# Substitutions in a minibinder against an Oscillatoriales thermonuclease family protein

Target sequence (possibly one domain of the protein): MNIQRVLSGQTLEVAAVQNQADSNIKVQLIGVSAPDLRQRPWGELAKERLQEMIGEKPVLLESDLEPKDQFDRQLAYVWQDGKLLNEQVLREGLALFRPRSLNRKYDERLERAQEYARVMGLGIWNPDQALRLPPEQFRQQYR

Starting binder, 77 residues: MSFKSLREEYRYFGKEFIDSMKEEGFSEKSIKAAKKAREEAKTPSPSDIQYLVFRGVKENGEYKKLKKLLRKIVLGE

Computed backbone of the complex, before any changes:
């Protein structure tokens, strides 16, 4: 499927029908809790880096046990060229690993990616520019 | 104690992490900074605790030593 745009470090927009913008659907990356766009600098940096990873190439979407959330947004593992982008985002320190209810197929792999980023001090784990407030807590405080 | 359990202990920078810093010869200033970080973190999450530990150890010039220790213990290198 072709990506129309990256909305954040955890959300993509894809076209269900080519060249029909009103057919676009939002896809959430399973296991990825990206910084809120208002959390500077990482909200925008995570978005930009994910766009850079994807480039103009198509992606494959894989569902787990719960393919949609309660708001009818698609939940997916996103693959490109044999790489799991959910994992790559975490490994580069662009987001927090957030295990969810039944969607746990790649949890061990995703957790290891986060541990790598933490140990190496990458992205949000860099002490010079750390994301100290988890995205969910940020959204609660700044609603 | 399993490798997984030991890895989780270092995630929160607890007593066994502090003991490992002592065994590896970290300065007393770095050890004090790491101990203080757990007590001064505003959230129980590893993101705030780690920020304080890494910053404190880095200010004492031992950041590379800390990363080397964590690569060995957490990543198995």
């Amino acid at each position: 499927m072709n990506i129309q745009r990256v909305l954040s470090g955890q959300t993509l927009e894809v076209a269900a029908v080519q060249n029909q913008a009103d057919s676009n659907i939002k896809v959430q990356l399973i296991g990825v809790s990206a910084p809120d766009l208002r959390q500077r600098p990482w909200g925008e940096l995570a978005k930009e880096r994910l766009q850079e990873m994807i480039g103009e190439k198509p992606v494959l979407l894989e569902s787990d046990l719960e393919p949609k959330d309660q708001f009818d947004r698609q939940l997916a593992y996103v693959w490109q060229d044999g790489k799991l982008l959910n994992e790559q985002v975490l490994r580069e320190g662009l987001a927090l690993f957030r295990p969810r209810s039944l969607n746990r197929k790649y949890d061990e792999r995703l957790e290891r990616a986060q541990e790598y980023a933490r140990v190496m001090g990458l992205g949000i784990w860099n002490p010079d520019q750390a994301l100290r407030l988890p995205p969910e807590q940020f959204r609660q405080q700044y609603r | 104690m399993s490798f997984k359990s030991l890895r989780e202990e270092y995630r929160y920078f607890g007593k066994e992490f502090i003991d490992s810093m002592k065994e590896e010869g970290f300065s007393e200033k770095s050890i004090k900074a790491a101990k203080k970080a757990r007590e001064e973190a505003k959230t129980p999450s590893p993101s705030d605790i780690q920020y304080l530990v890494f910053r404190g150890v880095k200010e004492n010039g031992e950041y590379k030593k800390l990363k080397k220790l964590l690569r060995k213990i957490v990543l198995g290198e």

The site on this thermonuclease family protein comprised a helical stretch, including Glu111, Glu115, Arg118 and Val119, and a loop running through Trp125, Pro127, Asp128 and Arg132. The binder met it mainly with helices 1, 4 and 5. Below, residues numbered 96 and above are the target's, and lower numbers are the binder's.

All structures and outcomes here are model predictions, and none was tested experimentally. Each trial was compared with the parent sequence, meaning the best design up to that point.

## Trial 1: p.Phe13Leu and p.Arg71Leu

Applied to the starting binder, p.Phe13Leu and p.Arg71Leu yielded a looser predicted binder. Loop residue Phe13 had grazed target Arg118, while leucine made no lasting contact. In helix 5, Leu71 kept Val119 but lost Met120, perhaps for lack of reach. Binder Arg11 also lost its salt bridge to Glu111.

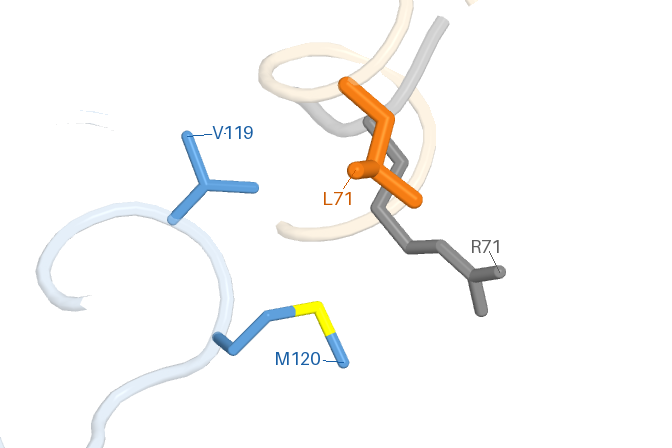
p.Arg71Leu beside Val119 and Met120, with the old side chain gray, the new one orange and target residues blue. Only one of the repeated predictions is pictured each time, with dashes for its possible hydrogen bonds; the text goes by what most predictions agree on, which may be fewer bonds.

## Trial 2: p.Arg7His and p.Phe13Tyr

In silico, p.Arg7His with p.Phe13Tyr raised affinity, and the pair was carried forward. Position 7 in helix 1 merely traded a glancing contact with Arg112 for one with Glu115. Tyr13, with its added hydroxyl, hydrogen-bonded to Arg118, and binder Tyr10 gained a backbone hydrogen bond with that arginine. These bonds plausibly helped, though neither substitution was tried alone.

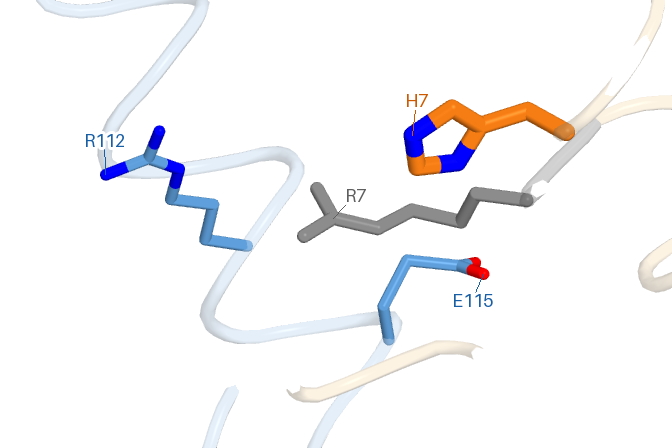
p.Arg7His with target Arg112 and Glu115.

## Trial 3: p.Arg11Tyr and p.Lys58Asn

The binder bearing p.Arg11Tyr and p.Lys58Asn was predicted to engage the target far less tightly than the parent sequence. Arg11 had formed salt bridges with Glu111 and Glu115, whereas tyrosine rested against Arg118. In helix 4, the short, neutral Asn58 gave up lysine's bridge to Asp128. Losing charge pairs in both regions may explain the drop.

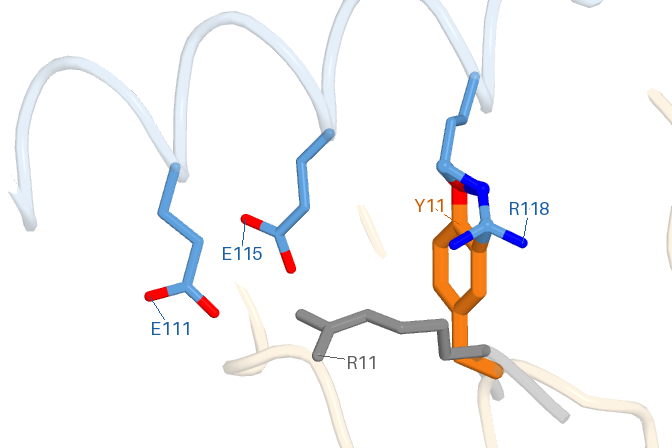
p.Arg11Tyr with target Glu111, Glu115 and Arg118.

## Trial 4: p.Lys58Gln and p.Val74Ile

The model reported impaired binding for p.Lys58Gln with p.Val74Ile. Gln58 still reached Asp128, but through a hydrogen bond instead of a salt bridge. The larger Ile74 in helix 5 added Glu115 to its Val119 contact, which apparently did not offset the lost charge pair.

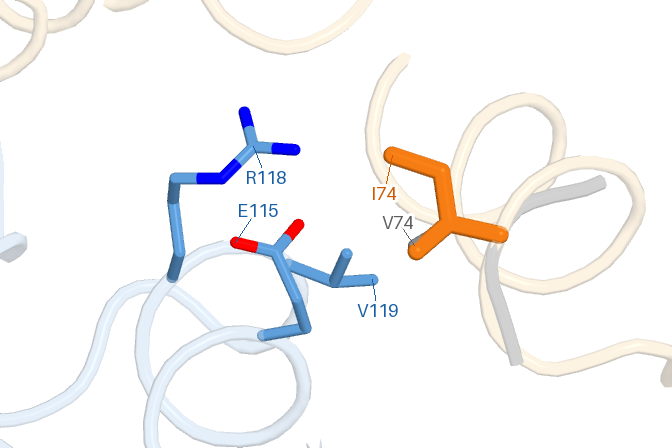
p.Val74Ile with target Glu115, Arg118 and Val119.

## Trial 5: p.Tyr13Trp and p.Tyr63Asn

Together, p.Tyr13Trp and p.Tyr63Asn yielded a much looser predicted binder. Trp13 only brushed Arg118, where tyrosine had hydrogen-bonded, and Asn63 in helix 5 lost the ring that had lain against Pro127. The binder shifted, gaining a Glu9 salt bridge to Arg118 and Tyr12 contacts with Glu115, but losing the Tyr10–Arg118 and Arg11–Glu111 interactions.

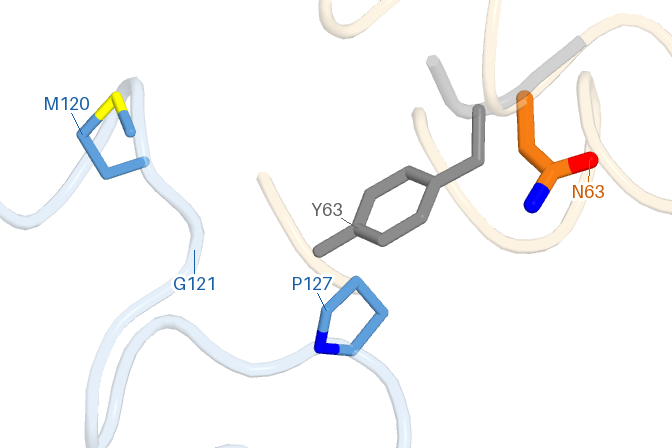
p.Tyr63Asn with target Met120, Gly121 and Pro127.

## Trial 6: p.Leu52Glu and p.Leu70Phe

In silico, p.Leu52Glu with p.Leu70Phe lowered affinity sharply. Leu52 in helix 4 had been marginal to Arg132, and Leu70 in helix 5 had sat against Val119. The variant could not be placed reliably, so its contacts are unknown. Crowding by phenylalanine or a disruptive new charge are only guesses.

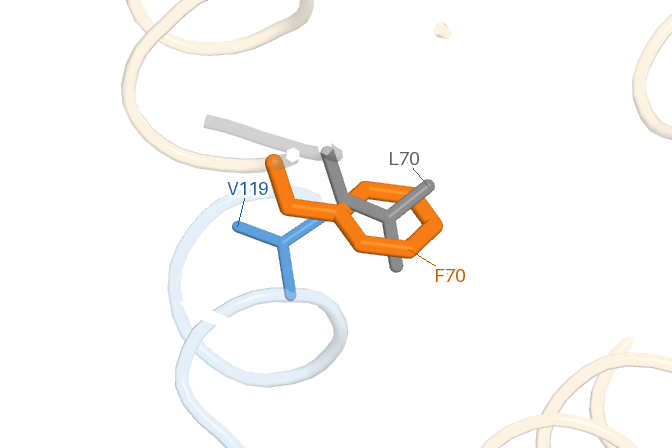
p.Leu70Phe with target Val119.

## Trial 7: p.Pro46Leu and p.Lys58Arg

With p.Pro46Leu and p.Lys58Arg, modelled binding was less tight than the parent sequence's. Leu46 in helix 4 reached Trp125, which proline had not steadily touched, and Arg58 preserved the Asp128 salt bridge. Tyr10 lost its backbone bond with Arg118, but the local contacts do not explain the decline.

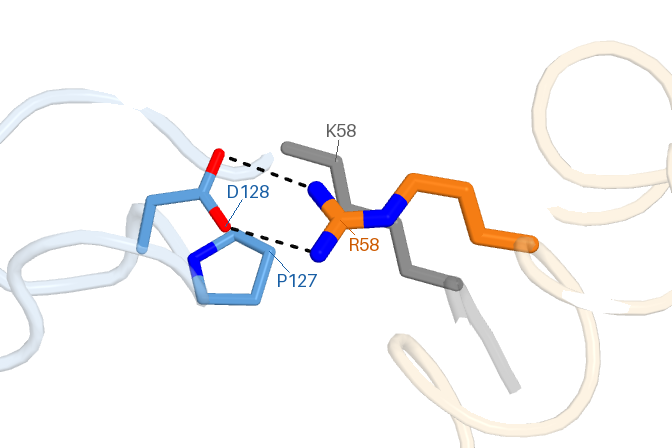
p.Lys58Arg with target Pro127 and Asp128.

## Trial 8: p.Arg11Gly and p.Lys58Val

Model output for p.Arg11Gly with p.Lys58Val showed severely impaired binding. Gly11 lost both glutamate partners, and Val58 skimmed Pro127 instead of pairing with Asp128. Tyr10 and Tyr13 also let go of Arg118, although Tyr12 now lay against it. Glycine's flexibility may additionally have unsettled helix 1.

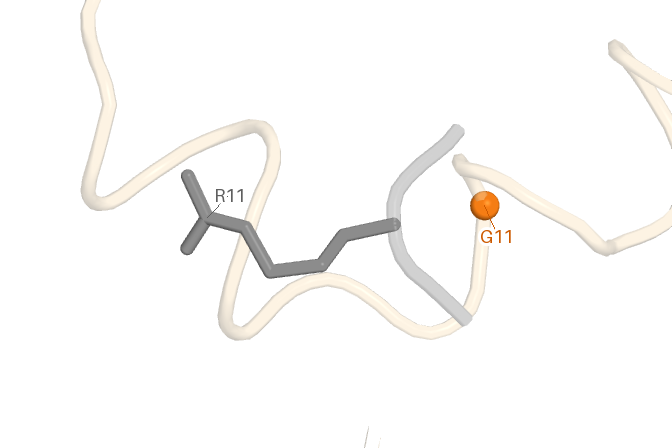
p.Arg11Gly, with the old binder overlaid on the new pose and no target residue near enough to draw.

## Trial 9: p.Tyr51Glu and p.Leu70Phe

Introducing p.Tyr51Glu and p.Leu70Phe yielded a far looser predicted binder, with no dependable placement. Tyr51 in helix 4 had covered Pro127, Ala130 and Arg132, a surface that glutamate probably suits poorly. However, Phe70, replacing the leucine against Val119, was common to both unplaced variants and was equally suspect.

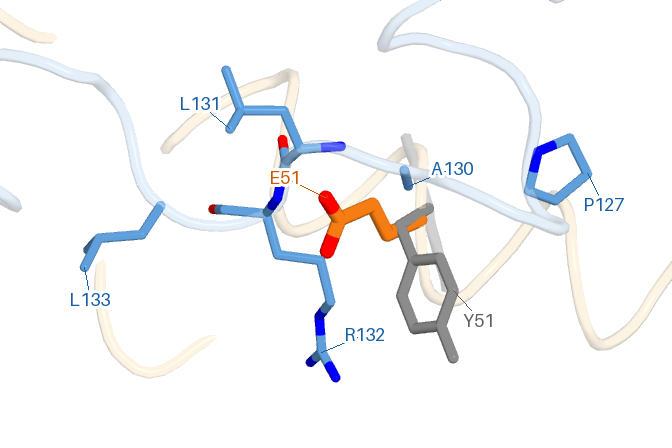
p.Tyr51Glu overlaid on the earlier design's pose, near target Pro127, Ala130 and Arg132.

## Trial 10: p.Tyr10Phe and p.Tyr51Phe

In silico, p.Tyr10Phe with p.Tyr51Phe lowered affinity. Each removed a hydroxyl. Phe51 kept tyrosine's contacts with Pro127, Ala130 and Arg132, suggesting that the ring supplied them. Phe10 lost the backbone hydrogen bond with Arg118, a possible cause, and gains elsewhere, including Thr43 against Gln137, did not compensate.

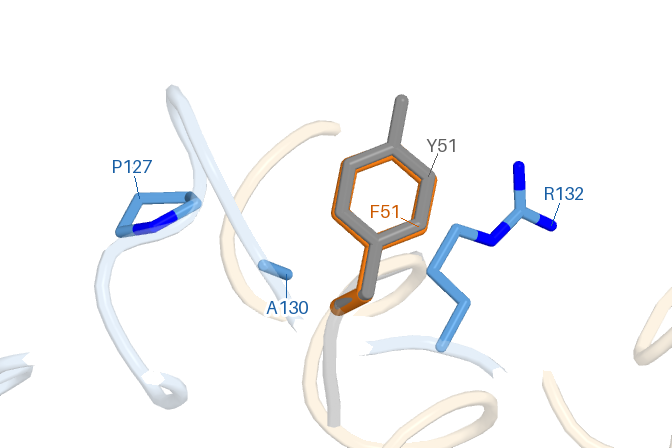
p.Tyr51Phe with target Pro127, Ala130 and Arg132.

## Trial 11: p.Arg11Phe and p.Arg71Lys

The binder carrying p.Arg11Phe and p.Arg71Lys was expected to hold the target less tightly than the parent sequence. Lys71 kept Met120 and also touched Val119. Phe11 surrendered the glutamate salt bridges without finding a steady partner, and Tyr10 and Tyr13 lost their bonds with Arg118, making this region the likelier source of the decline.

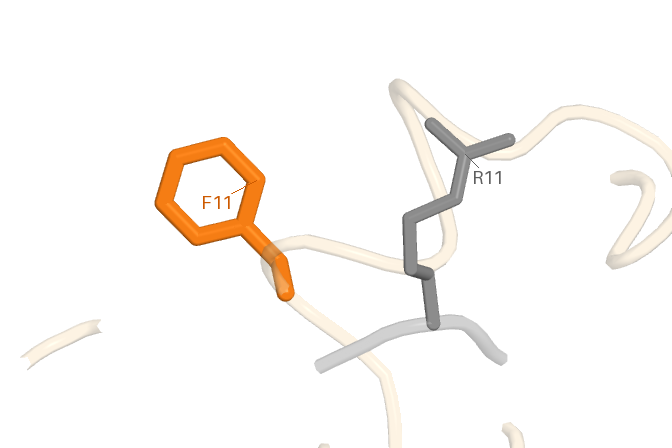
p.Arg11Phe, with the old binder overlaid on the new pose and no target residue within drawing range.

## Trial 12: p.Arg11Met and p.Ser47Leu

The model reported improved binding for p.Arg11Met with p.Ser47Leu, and this became the parent sequence. In helix 4, Ser47 had leaned on Trp125 alone, whereas leucine nestled among Leu96, Ile124, Trp125, Leu131, Arg132 and Pro134. Burying that largely hydrophobic pocket was a plausible source of the gain.

Met11 gave up the glutamate salt bridges but lay along Arg118, removing a nearby like charge. Those bridges were therefore dispensable in this combination, though methionine's own contribution was not isolated.

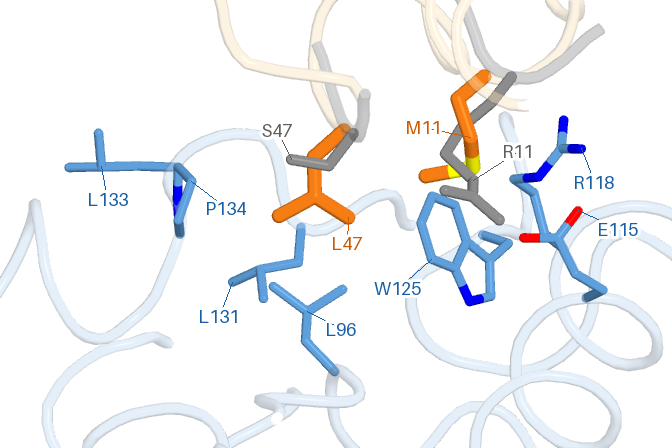
p.Ser47Leu and p.Arg11Met with target Leu96, Glu115, Arg118, Trp125, Leu131 and Pro134.

## Trial 13: p.Leu47Ala and p.Arg71Tyr

Applied to this parent sequence, p.Leu47Ala and p.Arg71Tyr yielded a much looser predicted binder. Ala47 retained only Trp125, while Tyr71 kept arginine's contacts with Val119 and Met120. The vacated pocket seemed the likelier cause, although His7 also lost a hydrogen bond it had been making with Glu111.

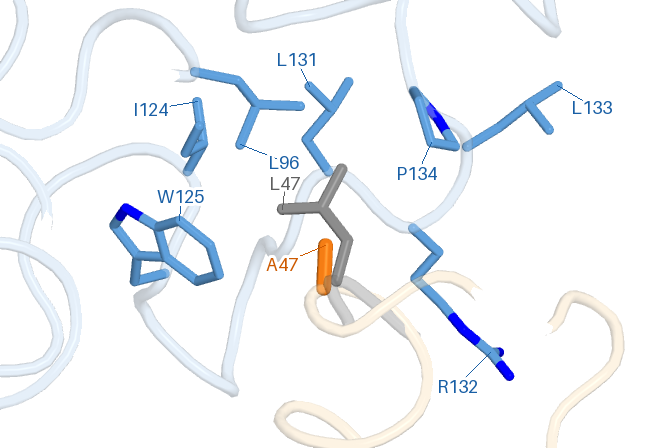
p.Leu47Ala with target Leu96, Ile124, Trp125, Leu131 and Pro134.

## Trial 14: p.Gln50Glu and p.Leu70Arg

In silico, p.Gln50Glu with p.Leu70Arg greatly lowered affinity. Gln50 in helix 4 had hydrogen-bonded to both the backbone and side chain of Arg118. Glutamate formed a salt bridge instead, but cannot donate a hydrogen bond to a backbone carbonyl. Arg70 still touched Val119 while bringing positive charge near Arg118, which was probably unfavorable. The His7 and Tyr13 hydrogen bonds disappeared too.

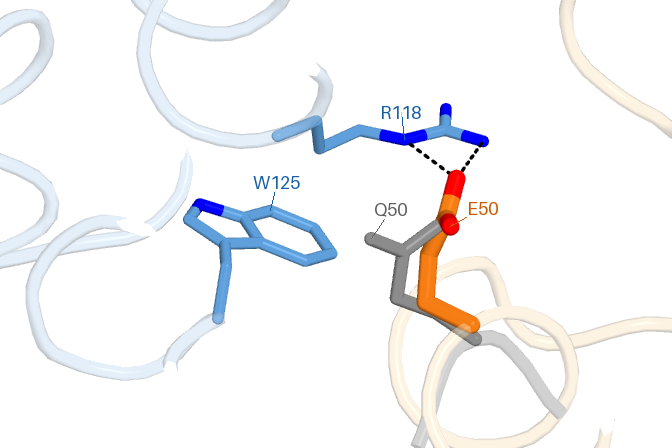
p.Gln50Glu with target Arg118 and Trp125.

## Trial 15: p.Tyr63Met and p.Arg71Phe

With p.Tyr63Met and p.Arg71Phe, the binder was predicted to engage far less tightly than the parent sequence. Met63 lost Pro127, as asparagine had, consistent with a preference for a flat ring against proline. Phe71 kept Val119 but lost Met120, and binder Lys67 lost Met120 as well.

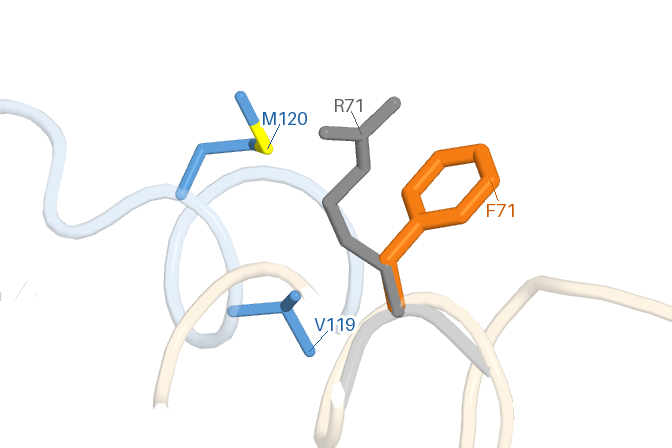
p.Arg71Phe with target Val119 and Met120.

## Trial 16: p.Ser45Gln and p.Leu75Ala

Model output for p.Ser45Gln with p.Leu75Ala indicated heavily impaired binding. Loop residue Gln45 kept serine's contact with Pro134 and added Gln137. In helix 5, Ala75 was too short to maintain leucine's contacts with Tyr116 and Val119, and that loss of hydrophobic cover probably dominated.

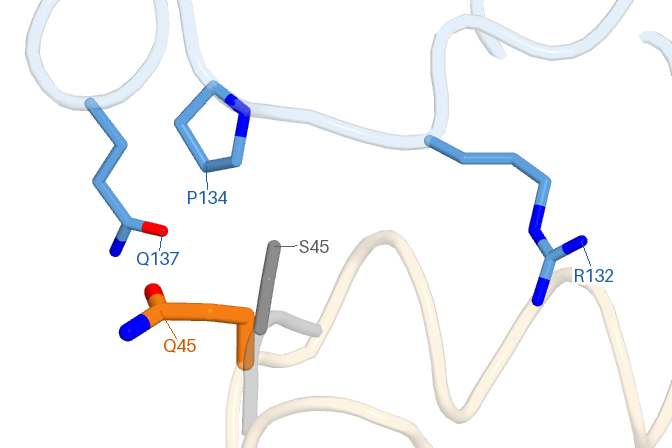
p.Ser45Gln with target Arg132, Pro134 and Gln137.

## Trial 17: p.Tyr13Leu and p.Leu47Ile

Combining p.Tyr13Leu and p.Leu47Ile yielded a far looser predicted binder. Leu13 could not make tyrosine's hydrogen bond to Arg118. Ile47 held Ile124, Trp125, Leu131 and Arg132 but missed Leu96 and Pro134. Isoleucine matches leucine in size but branches nearer the backbone, so shape may matter in this pocket.

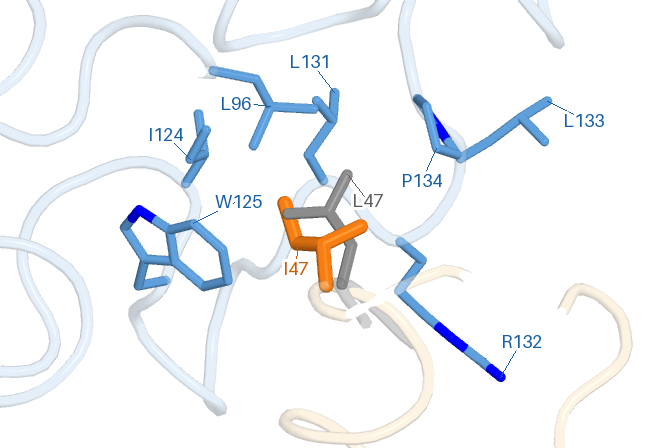
p.Leu47Ile with target Leu96, Ile124, Trp125, Leu131 and Pro134.

## Trial 18: p.Leu47Ser and p.Tyr51Ser

In silico, p.Leu47Ser with p.Tyr51Ser lowered affinity steeply. Ser47 touched Trp125 and hydrogen-bonded to the Leu131 backbone, but left most of the pocket empty. Ser51 kept Pro127 while losing Ala130 and Arg132, and Gln50 came away from Trp125. Small polar side chains apparently could not replace the lost packing.

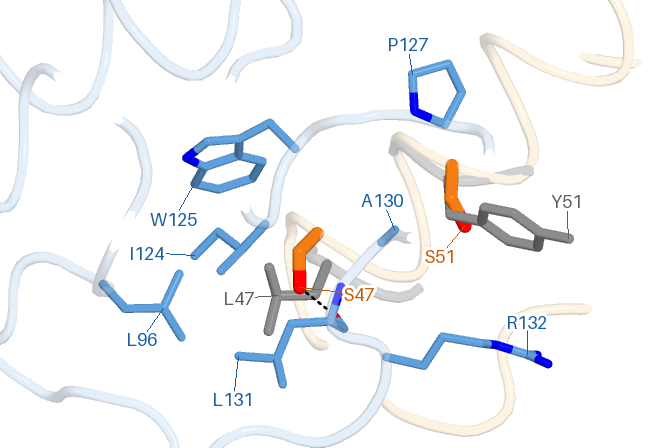
p.Leu47Ser and p.Tyr51Ser with target Leu96, Trp125, Pro127, Ala130, Leu131 and Arg132.

## The best design

The best design came from trial 12 and carried p.Arg7His, p.Arg11Met, p.Phe13Tyr and p.Ser47Leu. It was predicted to bind far better than the starting binder, with a confidently modelled interface.

Final sequence: MSFKSLHEEYMYYGKEFIDSMKEEGFSEKSIKAAKKAREEAKTPSPLDIQYLVFRGVKENGEYKKLKKLLRKIVLGE

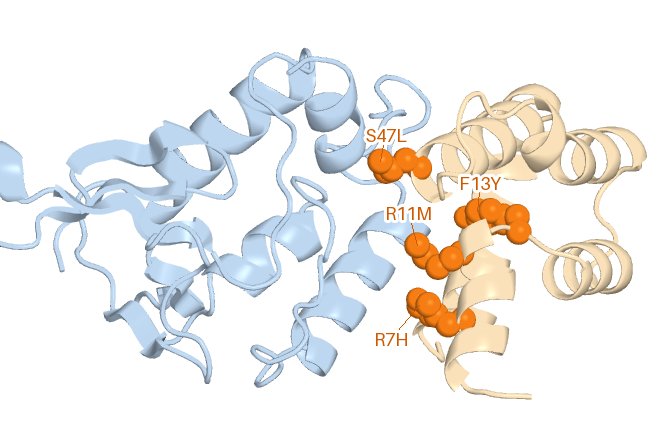
The final complex, with the target pale blue, the binder pale orange and side chains that differ from the start as orange spheres.

## What the target wants from a binder

Because substitutions came in pairs, these preferences are inferences. Against the target's loop, the predictions favor leucine at binder position 47, filling the pocket between Leu96, Trp125 and Pro134. They also favor aromatic rings at 51 and 63 against Pro127, and lysine at 58 opposite Asp128. Asp48 paired with Arg132 but was never varied.

Around target Arg118, they favor neutral hydrogen-bonding partners: Gln50, Tyr13 and Tyr10. Methionine was accommodated at 11, alongside Leu47, and His7 reached Glu111. Over Tyr116, Val119 and Met120, they favor keeping Leu70, Val74 and Leu75 for hydrophobic cover, with the long Arg71 beside them.

The changes to avoid, on these predictions, are shrinking or reshaping Leu47, shortening Leu75, removing the rings at 51 or 63, neutralizing Lys58, and putting bulk or positive charge at 70. An extra contact or salt bridge was no guarantee of better predicted binding, particularly when existing hydrogen bonds with Arg118 were lost.